# A nanobody against a Brassica NYN domain-containing protein

Target, a Brassica NYN domain-containing protein: MDPIGISRTLKDLGSKKSVTSVCVMLDTDDIPIPEPNEIQEKVRIHLRQEGYHGMVSTKAFYSDKNQFSDKQAEEYCNYGMKPILLRGDRGSRIRMMLVDMVFWVEARSNEPVYVLVISKDENLEKDAMFSTVRQLLGEHRDFHLTVAQPDTILGFPS

Starting nanobody: QVKLEESGGGSVQTGGSLRLTCAASGRTSSSMIMGWFRQAPGKEREFVSGILSTGEVLGYADSVKGRFTISRDNAKNTVDLQMNSLKPEDTAIYYCAAVAFGRKSSSGRGGSYWGQGTQVTVSS

A model of the two together, with the target as the first chain:
């Protein structure tokens, strides 16, 4: 049967890569800090729609400009999410996010992994270091990464 | 496979300096990312600094910026961490780490590689 889209799409969603681990990287620059229950609910809906059923590890990167309160950080931890403070200019913070991502990916053996980056930064995918690391990981192992706008995933007003 | 050996740890007084060296041996790749992590007693392992095979620095932990400098020598397959203006808070076991990239069909395994660690103790 030549897949006309529907059958292949359902098969791809249902058996796609047999991913056992998913990393969600929330870049909170320039967005309101989301409630952790909203992240958990909306991210899981998105991942199920894309056919990803592995264990989900969620990290929320914030900066001095959008700091988590102690209460917010505690709430994130109670939901199993990791708030991570990054300091320095935007370029330095992108590099630190990439370091965290690389080590997370490589801590999983050769299994297929998926990374979802949620960021309002329209220039993130054009960043030279981001592009280089993404390419190196893709050449090295079964690695898939997508960047999504927060309003696409979490429903923030634009 | 990659094997990492740290050297240069030891004891020093506040304000002193130490230089850690990590030597990588075995099959290495030009796309290897290398760096340093540390673990103080009772705390989680934390990132200190990383550097790409190009020599471009990925970054420094905020607590060490301006005091620590990472560098690498691809001809010697070494990465150094120069630690100046040391504080008691820098006391930890320092681990060298590497992420090796290769071609997907390579039998050389990518992934994270860790040294055994070297103790740095900074006394008042």
């Amino acid at each position: 049967m030549d897949p006309i889209g529907i059958s292949r799409t359902l098969k791809d969603l249902g058996s796609k890569k047999s991913v056992t681990s998913v990393c969600v990287m929330l870049d909170t620059d320039d967005i309101p800090i989301p409630e952790p229950n909203e992240i958990q609910e909306k991210v899981r809906i998105h991942l199920r729609q894309e056919g990803y059923h592995g264990m989900v590890s969620t990290k929320a990167f914030y900066s001095d400009k959008n700091q988590f309160s102690d209460k917010q950080a505690e709430e994130y931890c109670n939901y199993g999410m990791k708030p991570i403070l990054l300091r320095g200019d935007r370029g330095s913070r992108i590099r630190m996010m990439l370091v965290d991502m690389v080590f997370w990916v490589e801590a999983r053996s050769n299994e297929p992994v998926y990374v979802l980056v949620i960021s309002k930064d329209e220039n993130l995918e054009k960043d030279a270091m981001f592009s280089t690391v993404r390419q190196l990981l893709g050449e090295h192992r079964d690695f898939h990464l997508t960047v999504a706008q927060p309003d696409t995933i979490l429903g923030f007003p634009s | 496979q990659v094997k990492l050996e740290e050297s240069g740890g030891g004891s020093v007084q506040t304000g002193g300096s130490l230089r850690l060296t990590c030597a990588a041996s075995g099959r290495t790749s030009s796309s290897m990312i290398m760096g340093w992590f540390r673990q103080a007693p009772g705390k989680e392992r934390e990132f200190v600094s990383g550097i790409l095979s190009t020599g471009e620095v990925l970054g420094y932990a905020d607590s060490v910026k301006g005091r620590f400098t990472i560098s690498r020598d691809n001809a010697k397959n070494t990465v150094d961490l120069q630690m100046n203006s040391l504080k008691p808070e820098d006391t930890a076991i320092y681990y060298c780490a590497a992420v090796a990239f290769g071609r997907k069909s390579s039998s050389g395994r990518g992934g994270s590689y860790w040294g055994q660690g070297t103790q740095v103790t900074v006394s008042s």

Every structure and outcome here reflects a computer model's view of the interface, not an experimental measurement.

## The CDR1 and CDR3 loops

The first mutant carries p.Phe101Ile in the nanobody's CDR3 (numbering is sequential along each chain). The starting design, the initial baseline, has no reliable placement on the target, so its residues have no assignable contacts. Predicted affinity is essentially unchanged, and the placement stays uncertain.

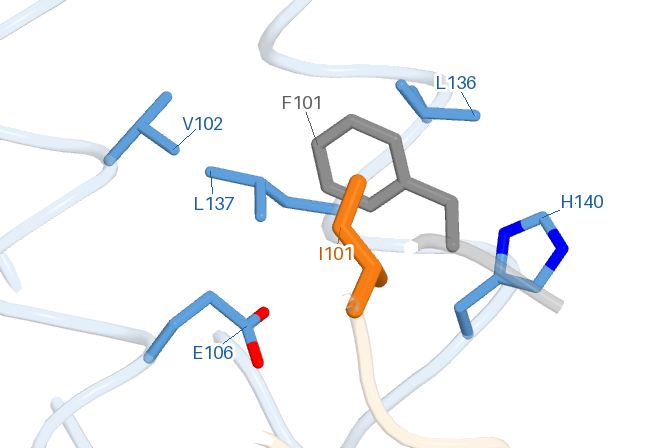
The p.Phe101Ile site with target Glu106, Leu137 and His140; old side chains are gray, new ones orange and target residues blue. The close-ups each come from a single predicted structure, whose polar contacts are dashed; some don't hold up in repeat predictions, and the text doesn't count them.

In CDR1, p.Met32Val shortens a flexible hydrophobic side chain. This mutant is a comparable predicted binder, again without a dependable pose, and the baseline stands.

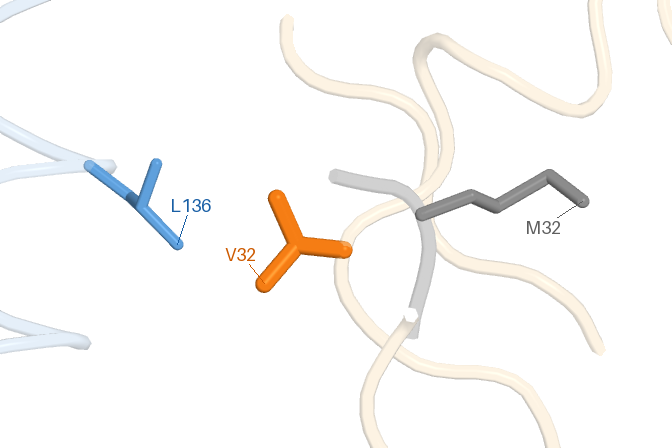
The p.Met32Val site with target Leu136.

Three CDR3 mutations come together next: p.Val99Tyr, p.Arg109Lys and p.Ser112Ala. The combination is expected to reduce affinity. With neither version convincingly docked, contacts cannot explain why.

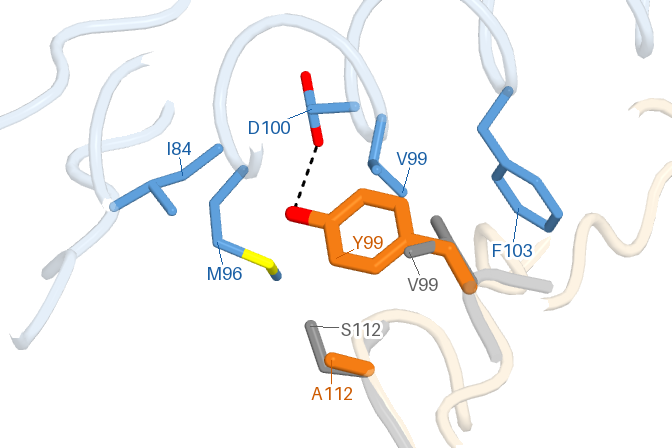
The p.Val99Tyr and p.Ser112Ala sites with target Met96, Val99 and Phe103, the old binder overlaid on the new pose.

The set p.Gly102Tyr, p.Gly110Asp and p.Ser112Arg adds an aromatic ring and two charges to the same loop. Expected affinity hardly moves, and no clear interface emerges.

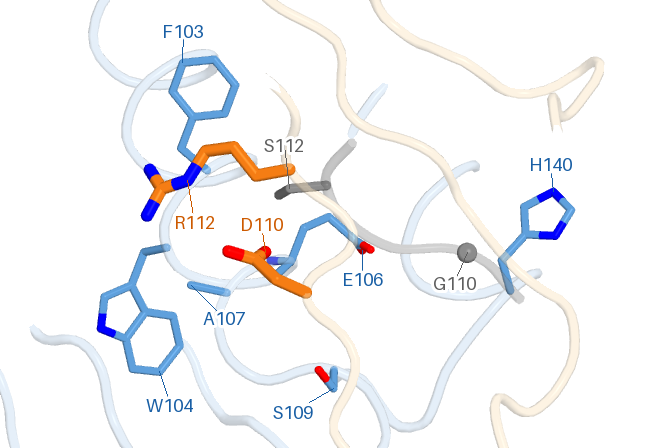
The p.Ser112Arg and p.Gly110Asp sites with target Phe103, Glu106 and His140.

Alone, p.Gly110His replaces a CDR3 glycine with a polar ring. The mutant is neither a better nor a poorer predicted binder, and its position remains unresolved.

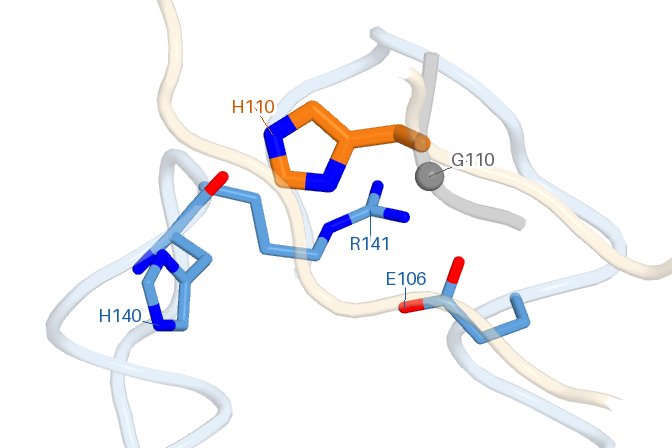
The p.Gly110His site with target Glu106, His140 and Arg141.

Still on the starting design, p.Ser30Gly and p.Ile33Phe in CDR1 accompany p.Gly102Pro in CDR3. Together they are expected to enhance affinity greatly, and they form the new baseline. A defined pose appears: the binder's Phe33 rests against target Phe103, while Gly30 and Pro102 graze target His140. Aromatic packing may anchor the complex and proline may stiffen the loop, but their contributions are not separated.

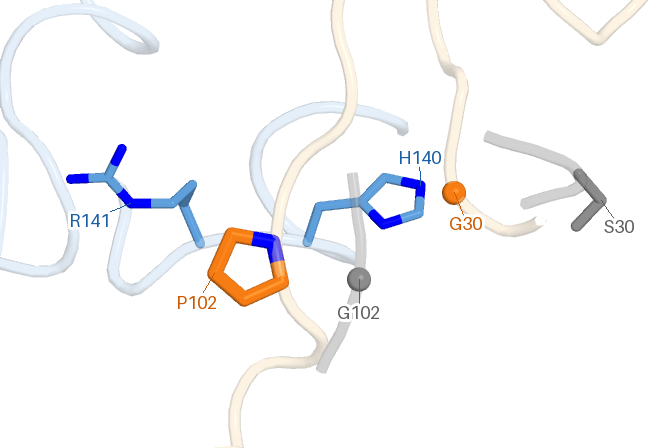
The p.Gly102Pro and p.Ser30Gly sites with target His140 and Arg141, the old binder overlaid on the new pose.

## CDR2 and the helix around target Arg95

The pair p.Val57Ile and p.Leu58Phe alters CDR2, where Val57 makes a backbone hydrogen bond to target Arg95 and Leu58 lies against target Leu98, Val99 and Met129. This is a far poorer predicted binder. Phe58 adds contacts with target Arg95 and Val133, but Ile57 loses the hydrogen bond and only brushes Met129. The binder's distant Lys104 also lets go of target Gly138, Glu139 and His140, suggesting that the extra bulk shifts the whole nanobody.

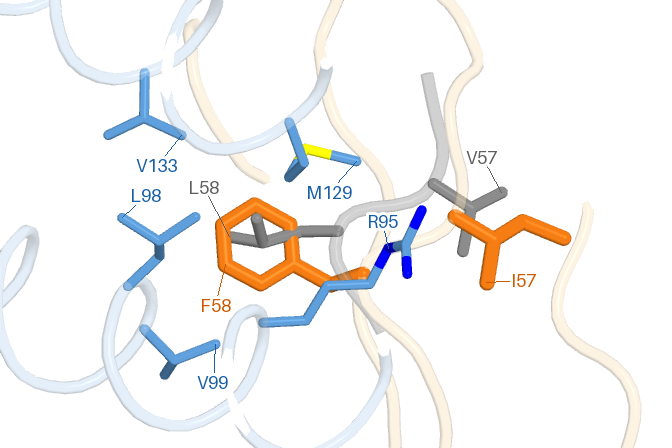
The p.Leu58Phe and p.Val57Ile sites with target Arg95, Leu98, Val99 and Met129.

## The surface around target His140

Now p.Phe101Ile returns, in a baseline where Phe101 touches target Val105, Glu106, Leu137, His140 and Arg141. Here it is expected to enhance affinity, and it is carried forward. Ile101 gives up Leu137 but gains a backbone hydrogen bond to His140, which the binder's Met32 now also touches. The smaller side chain probably lets the loop settle closer, a benefit that may require an established pose.

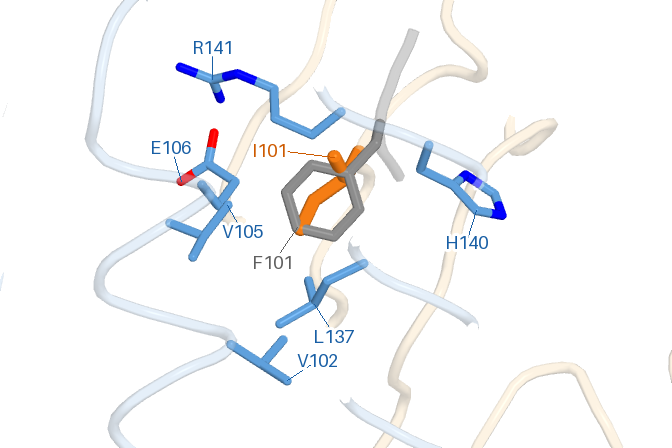
The p.Phe101Ile site with target Val105, Glu106, Leu137, His140 and Arg141.

With p.Ile101Leu, an isomer replaces that isoleucine and its grip on target Val105, Glu106, His140 and Arg141. A large reduction in affinity is expected. Leu101 retains only packing on His140, without the hydrogen bond, and Met32 loses its His140 contact. Branching next to the backbone, which both leucine and phenylalanine lack, may hold the loop in a suitable shape.

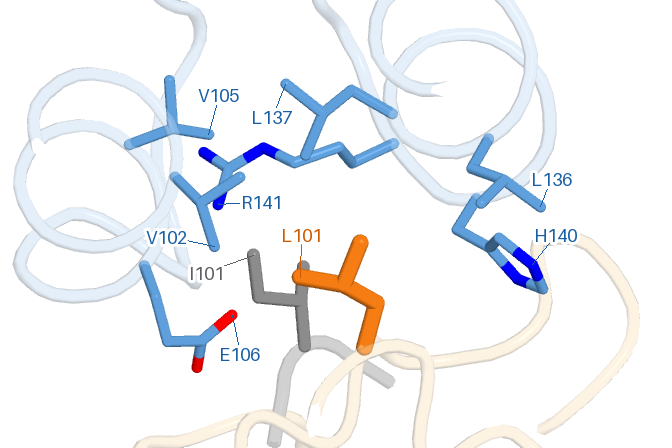
The p.Ile101Leu site with target Val105, Glu106, His140 and Arg141.

Next p.Met32Val is revisited, with Met32 now reaching target Val102, Leu136, Leu137 and His140. The result is a better predicted binder and the next baseline. Val32 keeps only Leu136 and His140. Elsewhere, the binder's Leu58 gains a backbone hydrogen bond to target Arg95, its Thr54 leaves Leu136, and its Asp62 approaches the like-charged target Asp89. A compact side chain may seat the nanobody better despite touching less.

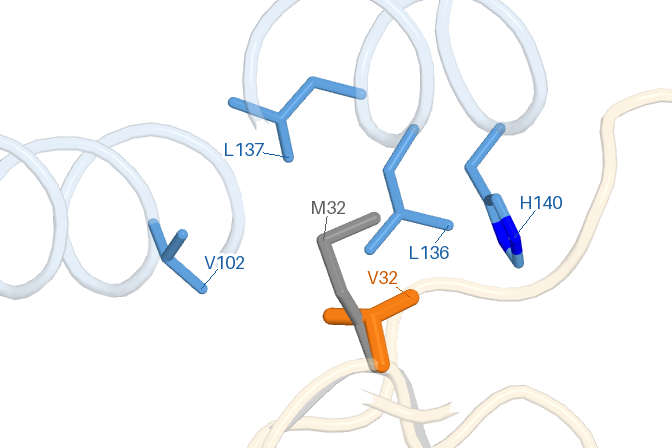
The p.Met32Val site with target Val102, Leu136, Leu137 and His140.

In CDR3, p.Gly111Arg changes a glycine whose backbone hydrogen-bonds to target Glu106. The mutation is expected to reduce affinity. Arg111 preserves that bond but forms no salt bridge. The binder's Ser112 trades its hydrogen bond to Glu106 for packing, and Phe33 loses target Val99, so the long side chain may disturb its surroundings without compensation.

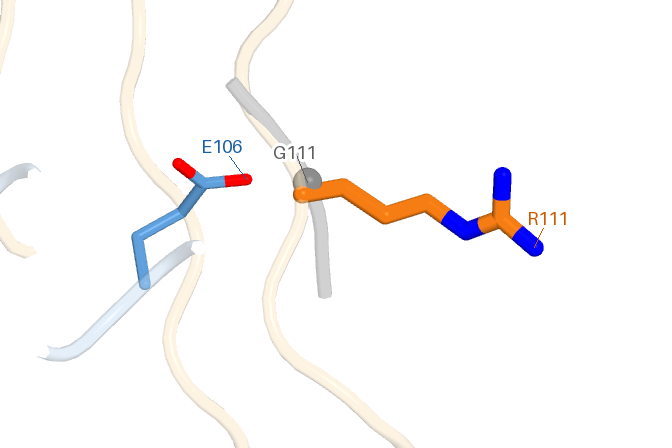
The p.Gly111Arg site with target Glu106.

Two reversions, p.Gly30Ser and p.Ile101Phe, replace a glycine that grazes target His140 and the isoleucine hydrogen-bonded to it. They yield a poorer predicted binder. Ser30 has no lasting contact, and Phe101 regains target Leu137 but forfeits the hydrogen bond. The binder's Leu58 also loses its bond to target Arg95. This fits the earlier preference for Ile101, although Ser30 may contribute.

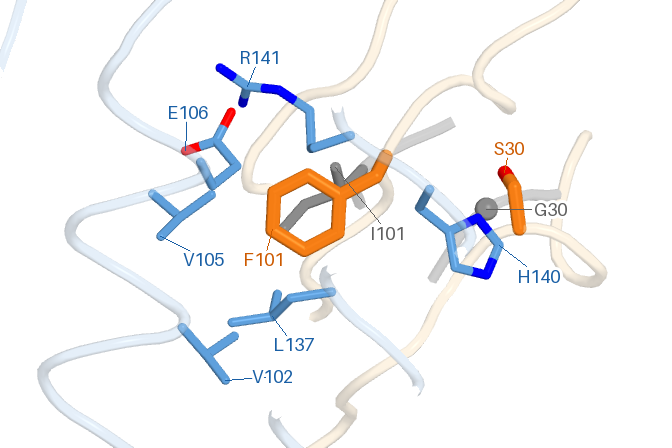
The p.Ile101Phe and p.Gly30Ser sites with target Glu106, Leu137 and His140.

The mutations p.Val32Thr and p.Pro102Asn add polarity where Val32 meets target Leu136 and His140 and Pro102 skims His140. Affinity is expected to fall sharply. Thr32 holds only Leu136, Asn102 has no steady partner, and the Leu58 bond to target Arg95 disappears. A hydroxyl beside a hydrophobic surface, a looser loop, or both could be responsible.

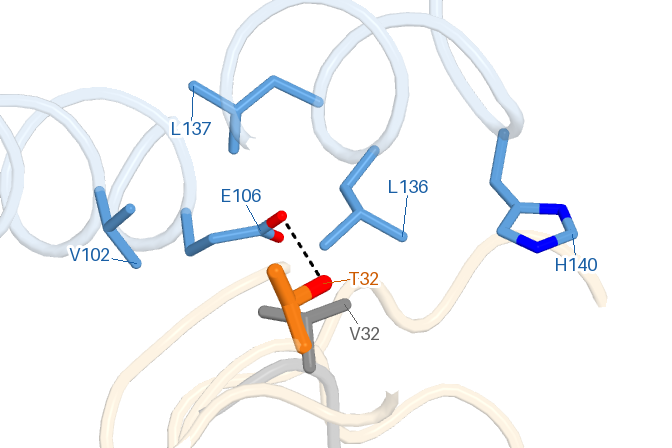
The p.Val32Thr site with target Leu136 and His140.

## The hydrophobic face around target Val99 and Phe103

Pairing p.Phe33Ile with p.Ile101Phe removes the ring lying on target Val99 and Phe103, along with the isoleucine bonded to target His140. The mutant is a much poorer predicted binder, with no trustworthy pose. Earlier designs with Phe101 stayed docked, so Phe33 is probably an important anchor.

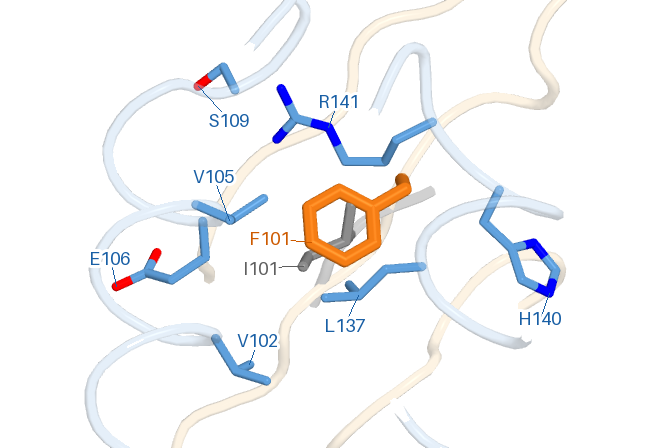
The p.Ile101Phe site with target Val105, Glu106 and His140.

Another mutant combines p.Val32Asp, p.Phe33Trp and p.Arg103Lys. The binder's Val32 and Phe33 cover target Leu136, His140, Val99 and Phe103, while its Arg103 touches His140 and forms a salt bridge with target Glu139. These changes are expected to reduce affinity severely, and the pose becomes uncertain. A buried charge, an oversized ring and a shorter basic side chain are all plausible causes.

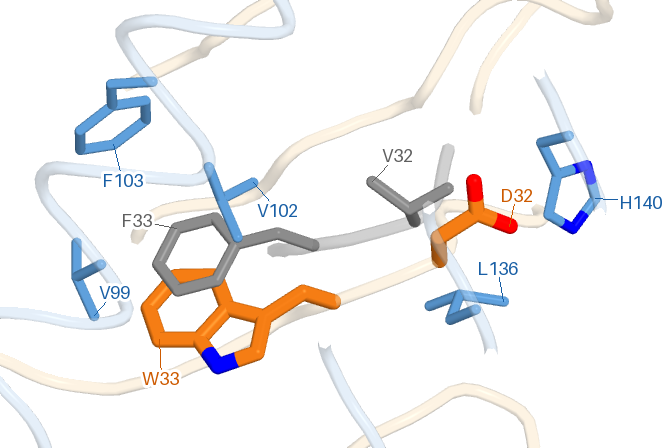
The p.Phe33Trp and p.Val32Asp sites with target Val99, Phe103, Leu136 and His140.

The pair p.Ser31Ile and p.Leu58Ile changes a CDR1 serine with no stable contact and the CDR2 leucine that meets target Arg95, Leu98, Val99 and Met129. This better predicted binder becomes the baseline. Ile31 stays off the target and Ile58 keeps the same partners, while Ile101 loses target Val105 and Ser112 loses its bond to target Glu106. The contacts do not explain the gain.

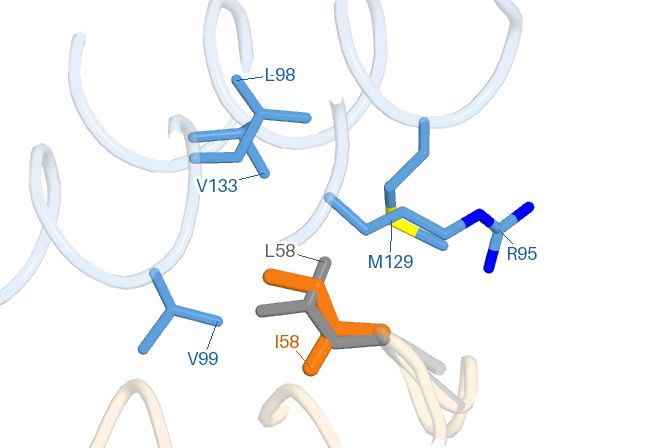
The p.Leu58Ile site with target Arg95, Leu98, Val99 and Met129.

The reversions p.Phe33Ile, p.Ile58Leu and p.Ile101Phe affect residues lying, respectively, on target Val99 and Phe103; Arg95, Leu98, Val99 and Met129; and Glu106 and His140. Together they are expected to reduce affinity greatly. Ile33 touches only target Val102, Leu58 loses Leu98, and Phe101 packs more widely but lacks the His140 hydrogen bond. The binder's Arg103 also loses its salt bridge to target Glu139. Wider packing apparently cannot replace these specific interactions.

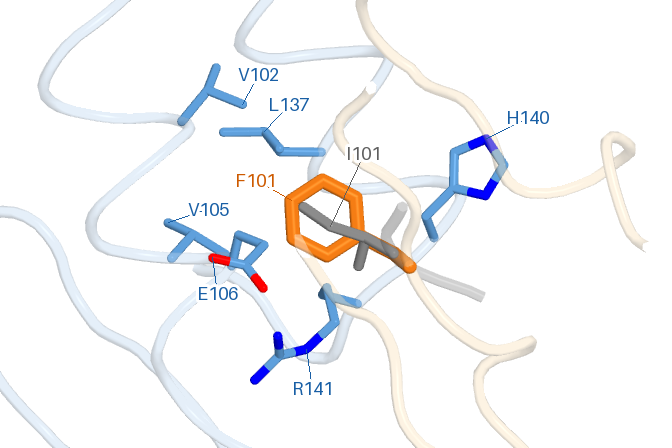
The p.Ile101Phe site with target Val102, Glu106, Leu137 and His140.

## The whole interface

The best design, a far better predicted binder than the start and confidently placed, carries p.Ser30Gly, p.Ser31Ile, p.Met32Val, p.Ile33Phe, p.Leu58Ile, p.Phe101Ile and p.Gly102Pro.

Its sequence: QVKLEESGGGSVQTGGSLRLTCAASGRTSGIVFMGWFRQAPGKEREFVSGILSTGEVIGYADSVKGRFTISRDNAKNTVDLQMNSLKPEDTAIYYCAAVAIPRKSSSGRGGSYWGQGTQVTVSS

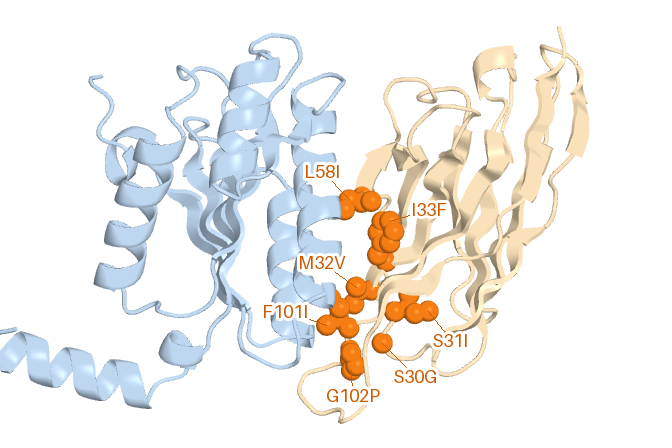
The final complex, with the target pale blue, the binder pale orange and side chains differing from the start as orange spheres.

The predictions favor hydrophobic cover for the target's helical face. The binder's Phe33, supported by Phe37, Val99 and Trp114, surrounds target Phe103. Binder position 58 suits a branched aliphatic residue against target Leu98, Val99 and Met129, with the backbone at 57 and 58 bonding to target Arg95. Near target His140, the preference is for a small nonpolar Val32 and for Ile101 with its backbone hydrogen bond, beside Pro102.

Polar contacts complete the modelled interface: binder Arg103 with target Glu139, Lys104 with Gly138, Lys65 with Asp89, Glu56 with Thr132, and Gly111 with Glu106. The predictions disfavor leucine or phenylalanine at binder position 101 and arginine at 111. Less certainly, because these mutations came in groups, they argue against polarity at 32, replacing Phe33 or Pro102, and added bulk at 57 and 58.